# Fitting a minibinder to a bacterial monooxygenase

A surface that mixes exposed leucines and alanines with acidic side chains and open backbone poses a chemical problem: a binder must cover the greasy parts without stranding polar groups away from water. Such a site, on the antibiotic biosynthesis monooxygenase of Deinococcus psychrotolerans, was the target of an 84-residue helical minibinder. Every structure and binding verdict here came from computation, with nothing measured.

Target sequence: MMSTSVFIRHVTQPGERETVHSIWERHMAPNITTNGDHEAYFYCFDDNNQDVIVVYQQYTNAESAASFLQTPAYLAYLQEVEPYLMGPAEVTAASPIWVKKTS

Starting binder: SSQKLERIQSIMEYLTTQLKQKDKLSSEEIKELIKIARQLKEELKKEKEKSGSFIFDEFAQIVEIQENIFEKALEKREEEEKKQ

Folding the sequences together gives this model.
């Protein structure tokens, strides 16, 4: 079983980062909390750019990543946030080739 | 249109369903799925050009992930078929 990493970067319209965060919280946080295929999920505000959100996600496999990114919750999130973004999310799928063990 | 968006989402869901069972698919079935994914990416590009909506760029990135998984599965299946 090979984990899959997904990095996402959003650039929001000026002053709308908290708006995007609120929309994400409504659609995404509950579904992430219950999804057994998320090995890690970090939703972060960029400390040096007030209009940038960066997200690291780790899934049990690539199929689970593709499946989650097509859930109704994710699609609803994308549709609702679009007016508050400067452009499409930058999405990078990657293979973690070294992971610090934490347990 | 919203009907176009619904059809695109249905095709994406179909691809996801096939991904979950990719180990049971023949090389010919996987090749057809790759063709569908590539055709959908072209349709998404056209829809982005028509509407300007970022949603179509987002969908294209998801379909690219699906296609890459199918391409890896095809390589595996073709190797297995050589051993027959």
């Amino acid at each position: 079983m090979m984990s899959t990493s997904v990095f996402i970067r959003h650039v929001t319209q000026p002053g709308e980062r908290e708006t995007v965060h609120s929309i994400w919280e409504r659609h995404m946080a509950p579904n992430i909390t219950t999804n057994g295929d998320h090995e890690a999920y970090f939703y972060c505000f960029d400390d040096n750019n007030q209009d940038v959100i960066v997200v690291y996600q780790q899934y049990t496999n690539a199929e689970s990543a593709a499946s989650f990114l097509q859930t109704p919750a994710y699609l609803a999130y994308l549709q609702e946030v679009e007016p508050y973004l400067m452009g499409p999310a930058e999405v990078t799928a990657a293979s973690p080739i070294w992971v610090k063990k934490t347990s | 249109s919203s009907q176009k968006l619904e059809r695109i989402q249905s095709i994406m869901e179909y691809l996801t369903t096939q991904l979950k069972q990719k180990d049971k698919l023949s090389s010919e079935e996987i090749k057809e799925l790759i063709k569908i994914a590539r055709q959908l990416k072209e349709e998404l590009k056209k829809e982005k050009e028509k509407s300007g909506s970022f949603i179509f760029d987002e969908f294209a990135q998801i379909v690219e992930i699906q296609e890459n998984i199918f391409e890896k599965a095809l390589e595996k299946r073709e190797e297995e078929e050589k051993k027959q």

Each trial altered the best binder so far, called the current lead.

## The target's loop and neighbouring helix

Trial 1 made the change p.Lys48Tyr in binder helix 2, where the lysine had no lasting target contact. The predicted outcome was a gain of affinity. The tyrosine rested against target Pro88, and binder Phe54 also reached target Leu85. Aromatic rings pack well on proline, which probably explained the gain. The change was kept.

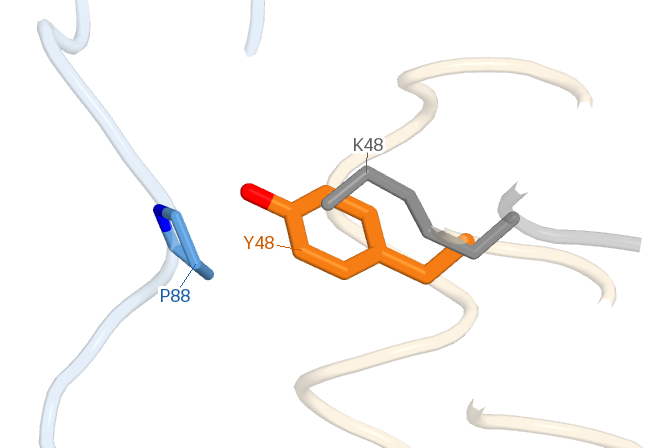
The change p.Lys48Tyr beside target Pro88, with the old side chain gray, the new one orange and target residues blue. Here and below, any dashes link polar atoms that lie close in one sampled model; the text goes by what most predictions agree on, which may be fewer bonds.

Trial 2 combined p.Gln9Arg in helix 1 with p.Glu58Asp in helix 3. The glutamine had grazed target Leu75; the glutamate had touched target Leu78, Pro88 and Ala89, hydrogen-bonding to the Ala89 backbone. The modelled variant behaved about like the current lead and was set aside. Arginine settled against Leu75, while aspartate kept Leu78 and the hydrogen bond but lost its other packing. Small gains and losses may have cancelled.

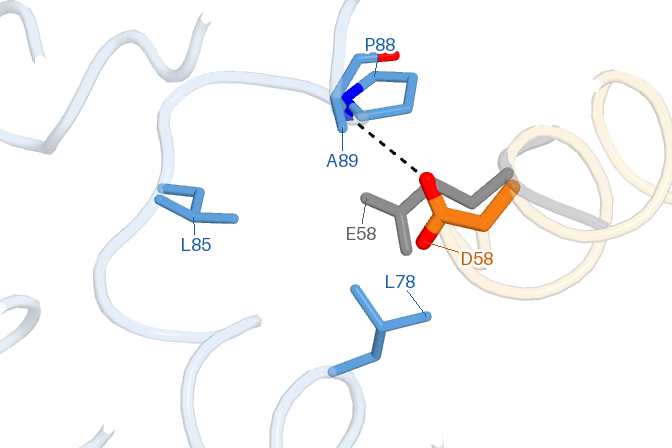
The change p.Glu58Asp near target Leu78, Pro88 and Ala89.

## The alanine patch

Trial 3 paired p.Glu58Thr, replacing that same glutamate, with p.Ile65Phe in helix 3, where isoleucine had touched only target Ala93. This binder was predicted to stick better than the current lead. Phenylalanine spread across target Thr4, Ala62, Ala65, Ala66 and Ala93, while threonine kept only Leu78. Small alanines plausibly left room for a broad ring, although neither change was tested alone. Both were carried forward.

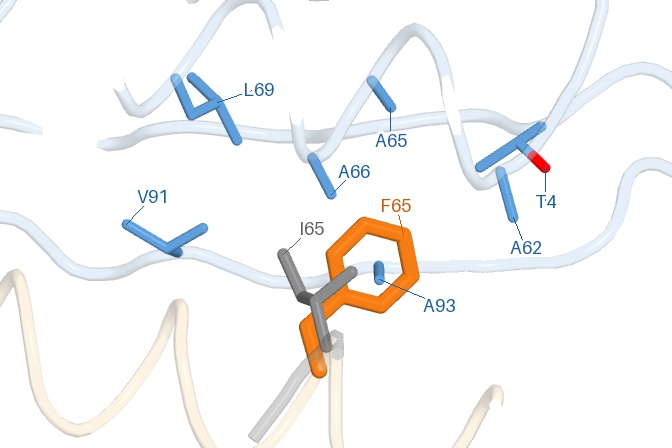
The change p.Ile65Phe among target Thr4, Ala62, Ala65, Ala66 and Ala93.

Trial 4 introduced p.Leu19Pro, where a helix 1 leucine had brushed target Glu63 and Ala66, and p.Phe65Gln over the alanine patch. Our model estimated that the pair greatly diminished binding, and it was dropped. Proline touched Glu63, and glutamine reached only target Ala93. Lost nonpolar cover, a helix distorted by proline, or both could have been responsible.

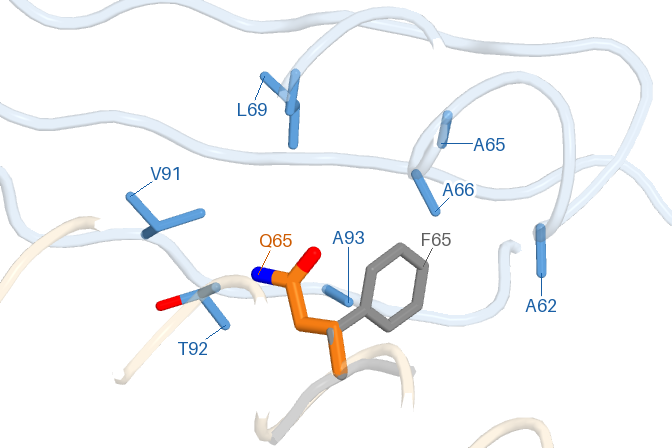
The change p.Phe65Gln facing target Ala62, Ala65, Ala66 and Ala93.

## Around target Glu82

Trial 5 brought p.Ile55Val and p.Gln66Tyr to helix 3. The isoleucine had lain against target Leu75 and Leu78, and the glutamine had hydrogen-bonded to target Gln70. The pair was predicted to make a tighter binder. Valine touched target Leu78 and Gln79, tyrosine covered target Ala66, and binder Thr58 gained a hydrogen bond to the target's Ala89 backbone. The helix may have seated better, and both changes joined the current lead.

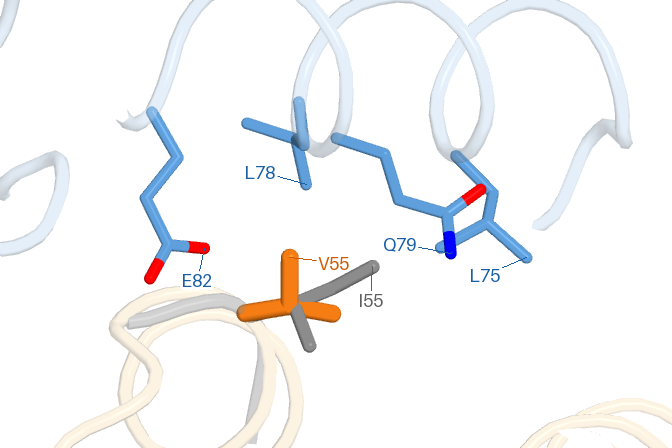
The change p.Ile55Val near target Leu75, Leu78 and Gln79.

Trial 6 tested p.Phe54Lys at the start of helix 3. The phenylalanine had covered target Glu82, Leu85, Met86, Gly87 and Pro88, with its backbone hydrogen-bonded to Glu82. The computed outcome was a loss of affinity, so phenylalanine stayed. Lysine kept those contacts and added a salt bridge and a hydrogen bond with Glu82, although binder Ser53 lost its own bond there. An exposed charge pair probably could not repay the loss of aromatic packing.

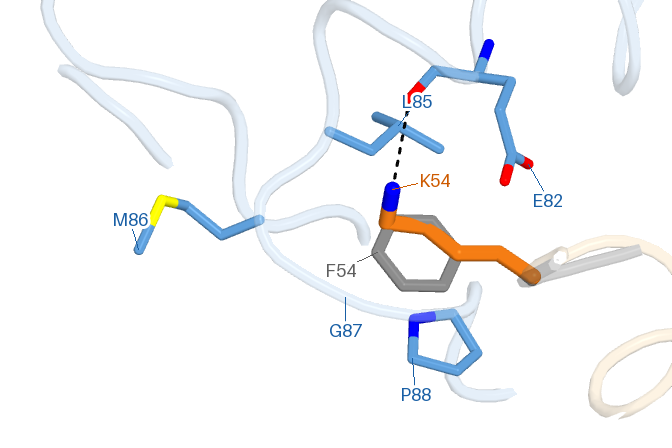
The change p.Phe54Lys against target Glu82 and Leu85 through Pro88.

In trial 7, p.Val55Thr replaced the valine touching target Leu78 and Gln79. The variant behaved as a poorer binder in the model and was discarded. Threonine traded that packing for hydrogen bonds to target Glu82. Because the two side chains are similar in shape, the result suggested a preference for nonpolar contact here.

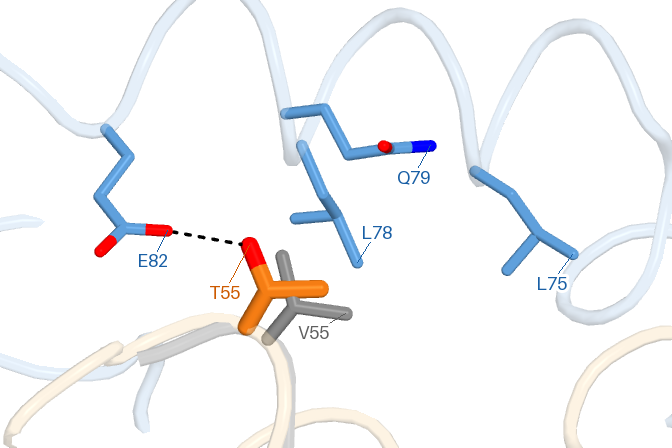
The change p.Val55Thr beside target Leu78, Gln79 and Glu82.

Trial 8 made p.Phe54Val, removing the ring that spanned target Glu82 and the adjoining loop. This binder was predicted to stick far less well than the current lead, which stood. Valine missed target Leu85 and Met86, and binder Thr58 lost its hydrogen bond. A short, branched side chain apparently could not reach across the loop.

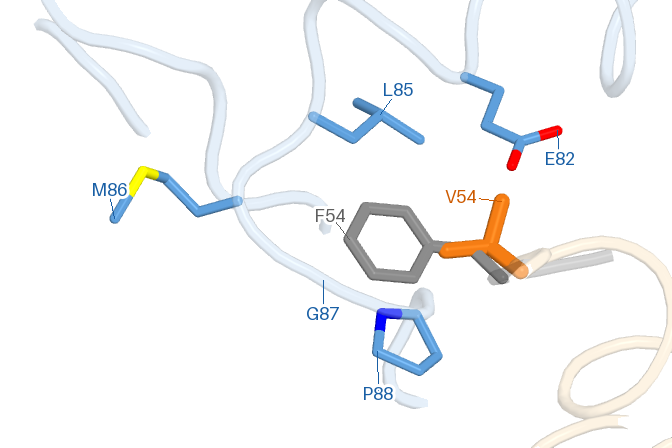
The change p.Phe54Val against target Glu82 and Leu85 through Pro88.

## The polar rim and the loop

Trial 9 shortened a helix 1 side chain with p.Glu13Asp; the glutamate had leaned on target Gln70. Our model estimated diminished binding, and glutamate was retained. Aspartate made no stable contact, and binder Thr16 slipped off target Ala66 and Gln70. With charge unchanged, reach or aspartate's lower helix propensity may have mattered.

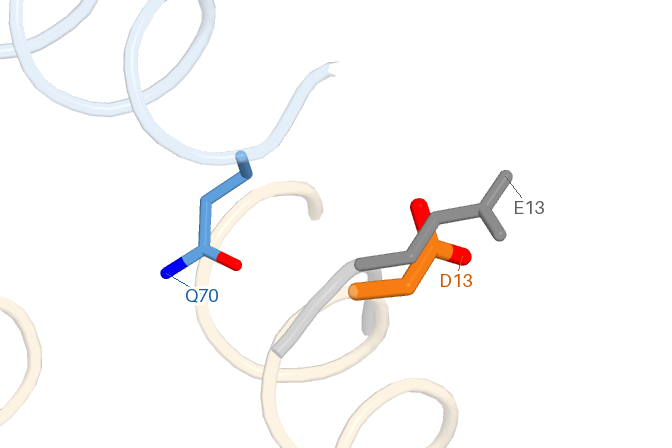
The change p.Glu13Asp near target Gln70.

Trial 10 joined p.Gln9Asn, at a contact with target Leu75, to p.Phe54Lys, at the ring covering the target loop. The pair was expected to make a looser binder and was not kept. Asparagine only skimmed target Gln70 and Leu75, while lysine again formed a salt bridge with target Glu82. The lysine had been unfavorable alone, so asparagine's share remained unclear.

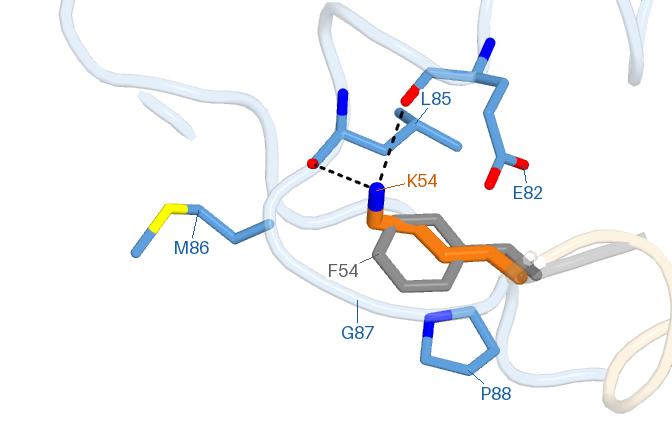
The change p.Phe54Lys beside target Glu82 and Leu85 through Pro88.

Trial 11 combined p.Ser53Arg, in a binder loop, with p.Val55Thr. Serine had hydrogen-bonded to target Glu82, and valine had touched target Leu78 and Gln79. The prediction was a loss of affinity, and neither change advanced. Both new residues engaged Glu82, arginine by a salt bridge and threonine by a hydrogen bond, but this seemingly failed to replace valine's packing.

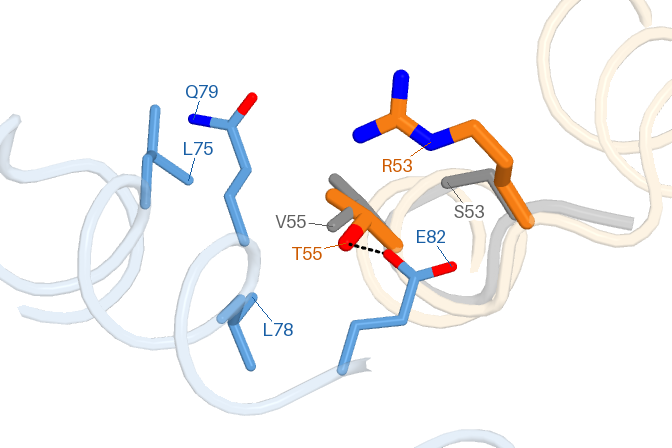
The changes p.Val55Thr and p.Ser53Arg near target Leu78, Gln79 and Glu82.

## The loop and the central nonpolar surface

Trial 12 paired p.Phe54Met, over the target loop, with p.Ile62Trp in helix 3, where isoleucine had touched target Leu69 and Tyr74. The modelled variant behaved as a compromised binder and was rejected. Methionine missed target Met86, while tryptophan gained no partners and several contacts elsewhere disappeared. Reduced loop coverage or extra central bulk may have contributed.

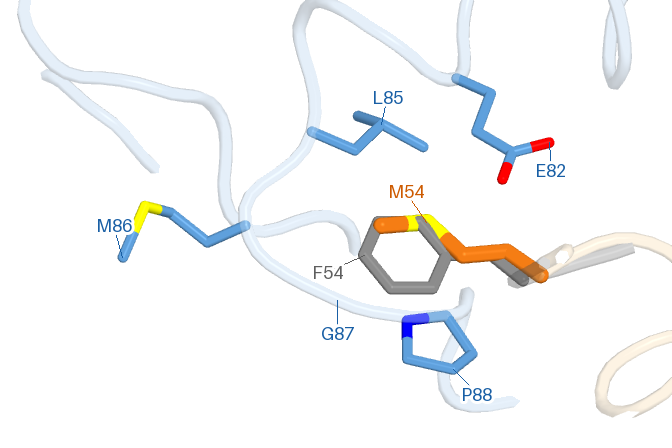
The change p.Phe54Met against target Glu82 and Leu85 through Pro88.

Trial 13 replaced the same two contact residues through p.Phe54Gln and p.Ile62Phe. This binder was computed to stick less well than the current lead, which remained. Glutamine lost target Leu85 and Met86, while the new central ring added target Val91. Any benefit from that addition was apparently outweighed.

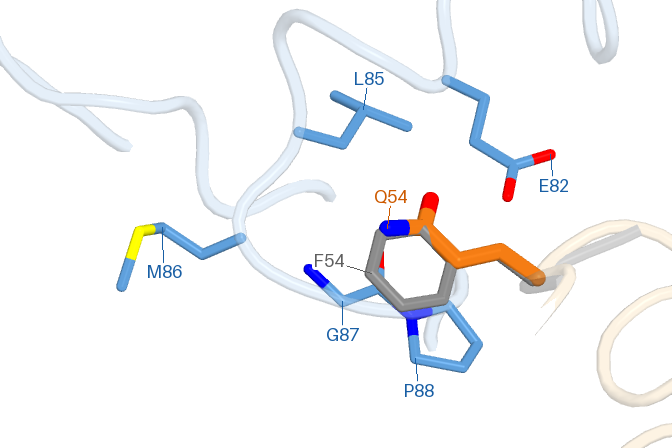
The change p.Phe54Gln against target Glu82 and Leu85 through Pro88.

## From the rim to the centre

Trial 14 reversed a helix 1 charge with p.Lys22Glu; the lysine had formed a salt bridge with target Glu63. Our model estimated weaker binding, so lysine stayed. Glutamate found no steady partner, probably because like charges repelled.

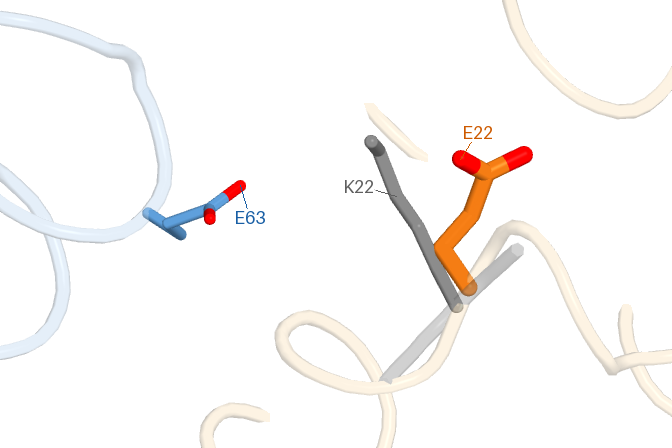
The change p.Lys22Glu near target Glu63.

Trial 15 combined p.Glu13Met with p.Thr58Ser. Glutamate had touched target Gln70, while threonine had met target Leu78 and bonded to the Ala89 backbone. The pair was predicted to make a much looser binder and was dropped. Methionine only grazed Gln70, serine kept Leu78 without the hydrogen bond, and binder Gln9 and Thr16 lost contacts. Loosening two helices together might explain the size of the loss.

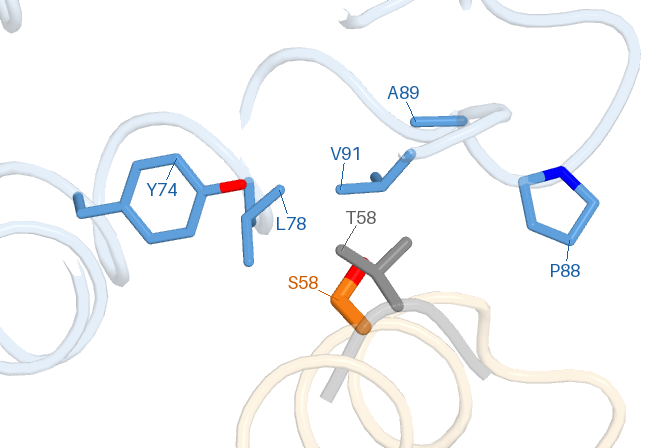
The change p.Thr58Ser near target Tyr74, Leu78 and Ala89.

Trial 16 made p.Tyr48Arg and p.Ile62Leu, replacing the tyrosine on target Pro88 and the isoleucine on target Leu69 and Tyr74. The predicted outcome was a large loss of affinity, and neither was kept. Arginine made no lasting contact, and leucine retained only Leu69. Lost packing at either position could have contributed.

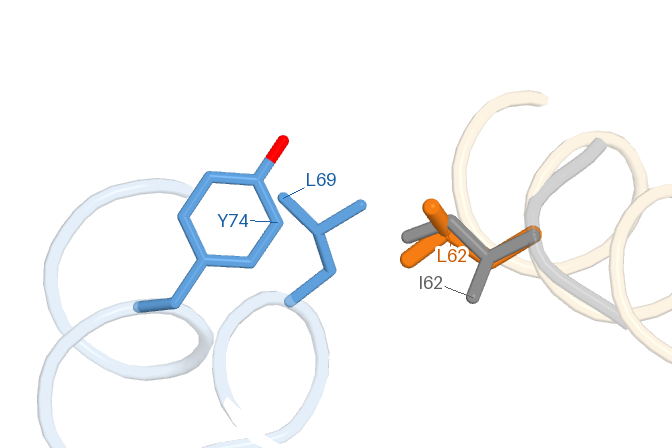
The change p.Ile62Leu beside target Leu69 and Tyr74.

## The whole interface

The best design emerged from trial 5 and carried p.Lys48Tyr, p.Ile55Val, p.Glu58Thr, p.Ile65Phe and p.Gln66Tyr. It was predicted to bind far better than the starting binder, with a confidently modelled interface.

Final binder: SSQKLERIQSIMEYLTTQLKQKDKLSSEEIKELIKIARQLKEELKKEYEKSGSFVFDTFAQIVEFYENIFEKALEKREEEEKKQ

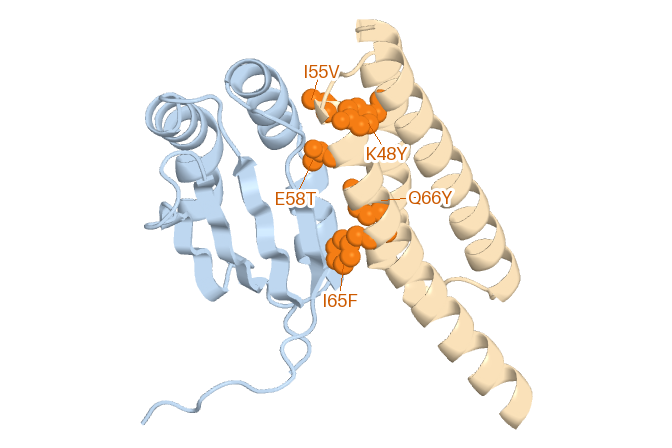
The final complex, with the target pale blue, the binder pale orange and side chains that differ from the start as orange spheres.

The predictions favored aromatic cover at both ends of the site: binder Tyr48 and Phe54 on the target loop, and binder Phe65 and Tyr66 at the alanine patch. Between them, they favored compact binder residues, with nonpolar Val55 and Ile62 for packing and Thr58 reaching the target backbone, as did the untested Gln61. At the rim, they favored binder Glu13 over a shorter acid, and positive binder Lys22 opposite target Glu63. Evidence for binder positions 58, 62, 65 and 66 came only from paired changes and was less certain.

The changes to avoid, by these predictions, were removing the rings, making binder position 55 polar, placing an acid opposite target Glu63, and trading nonpolar packing for extra bonds to target Glu82.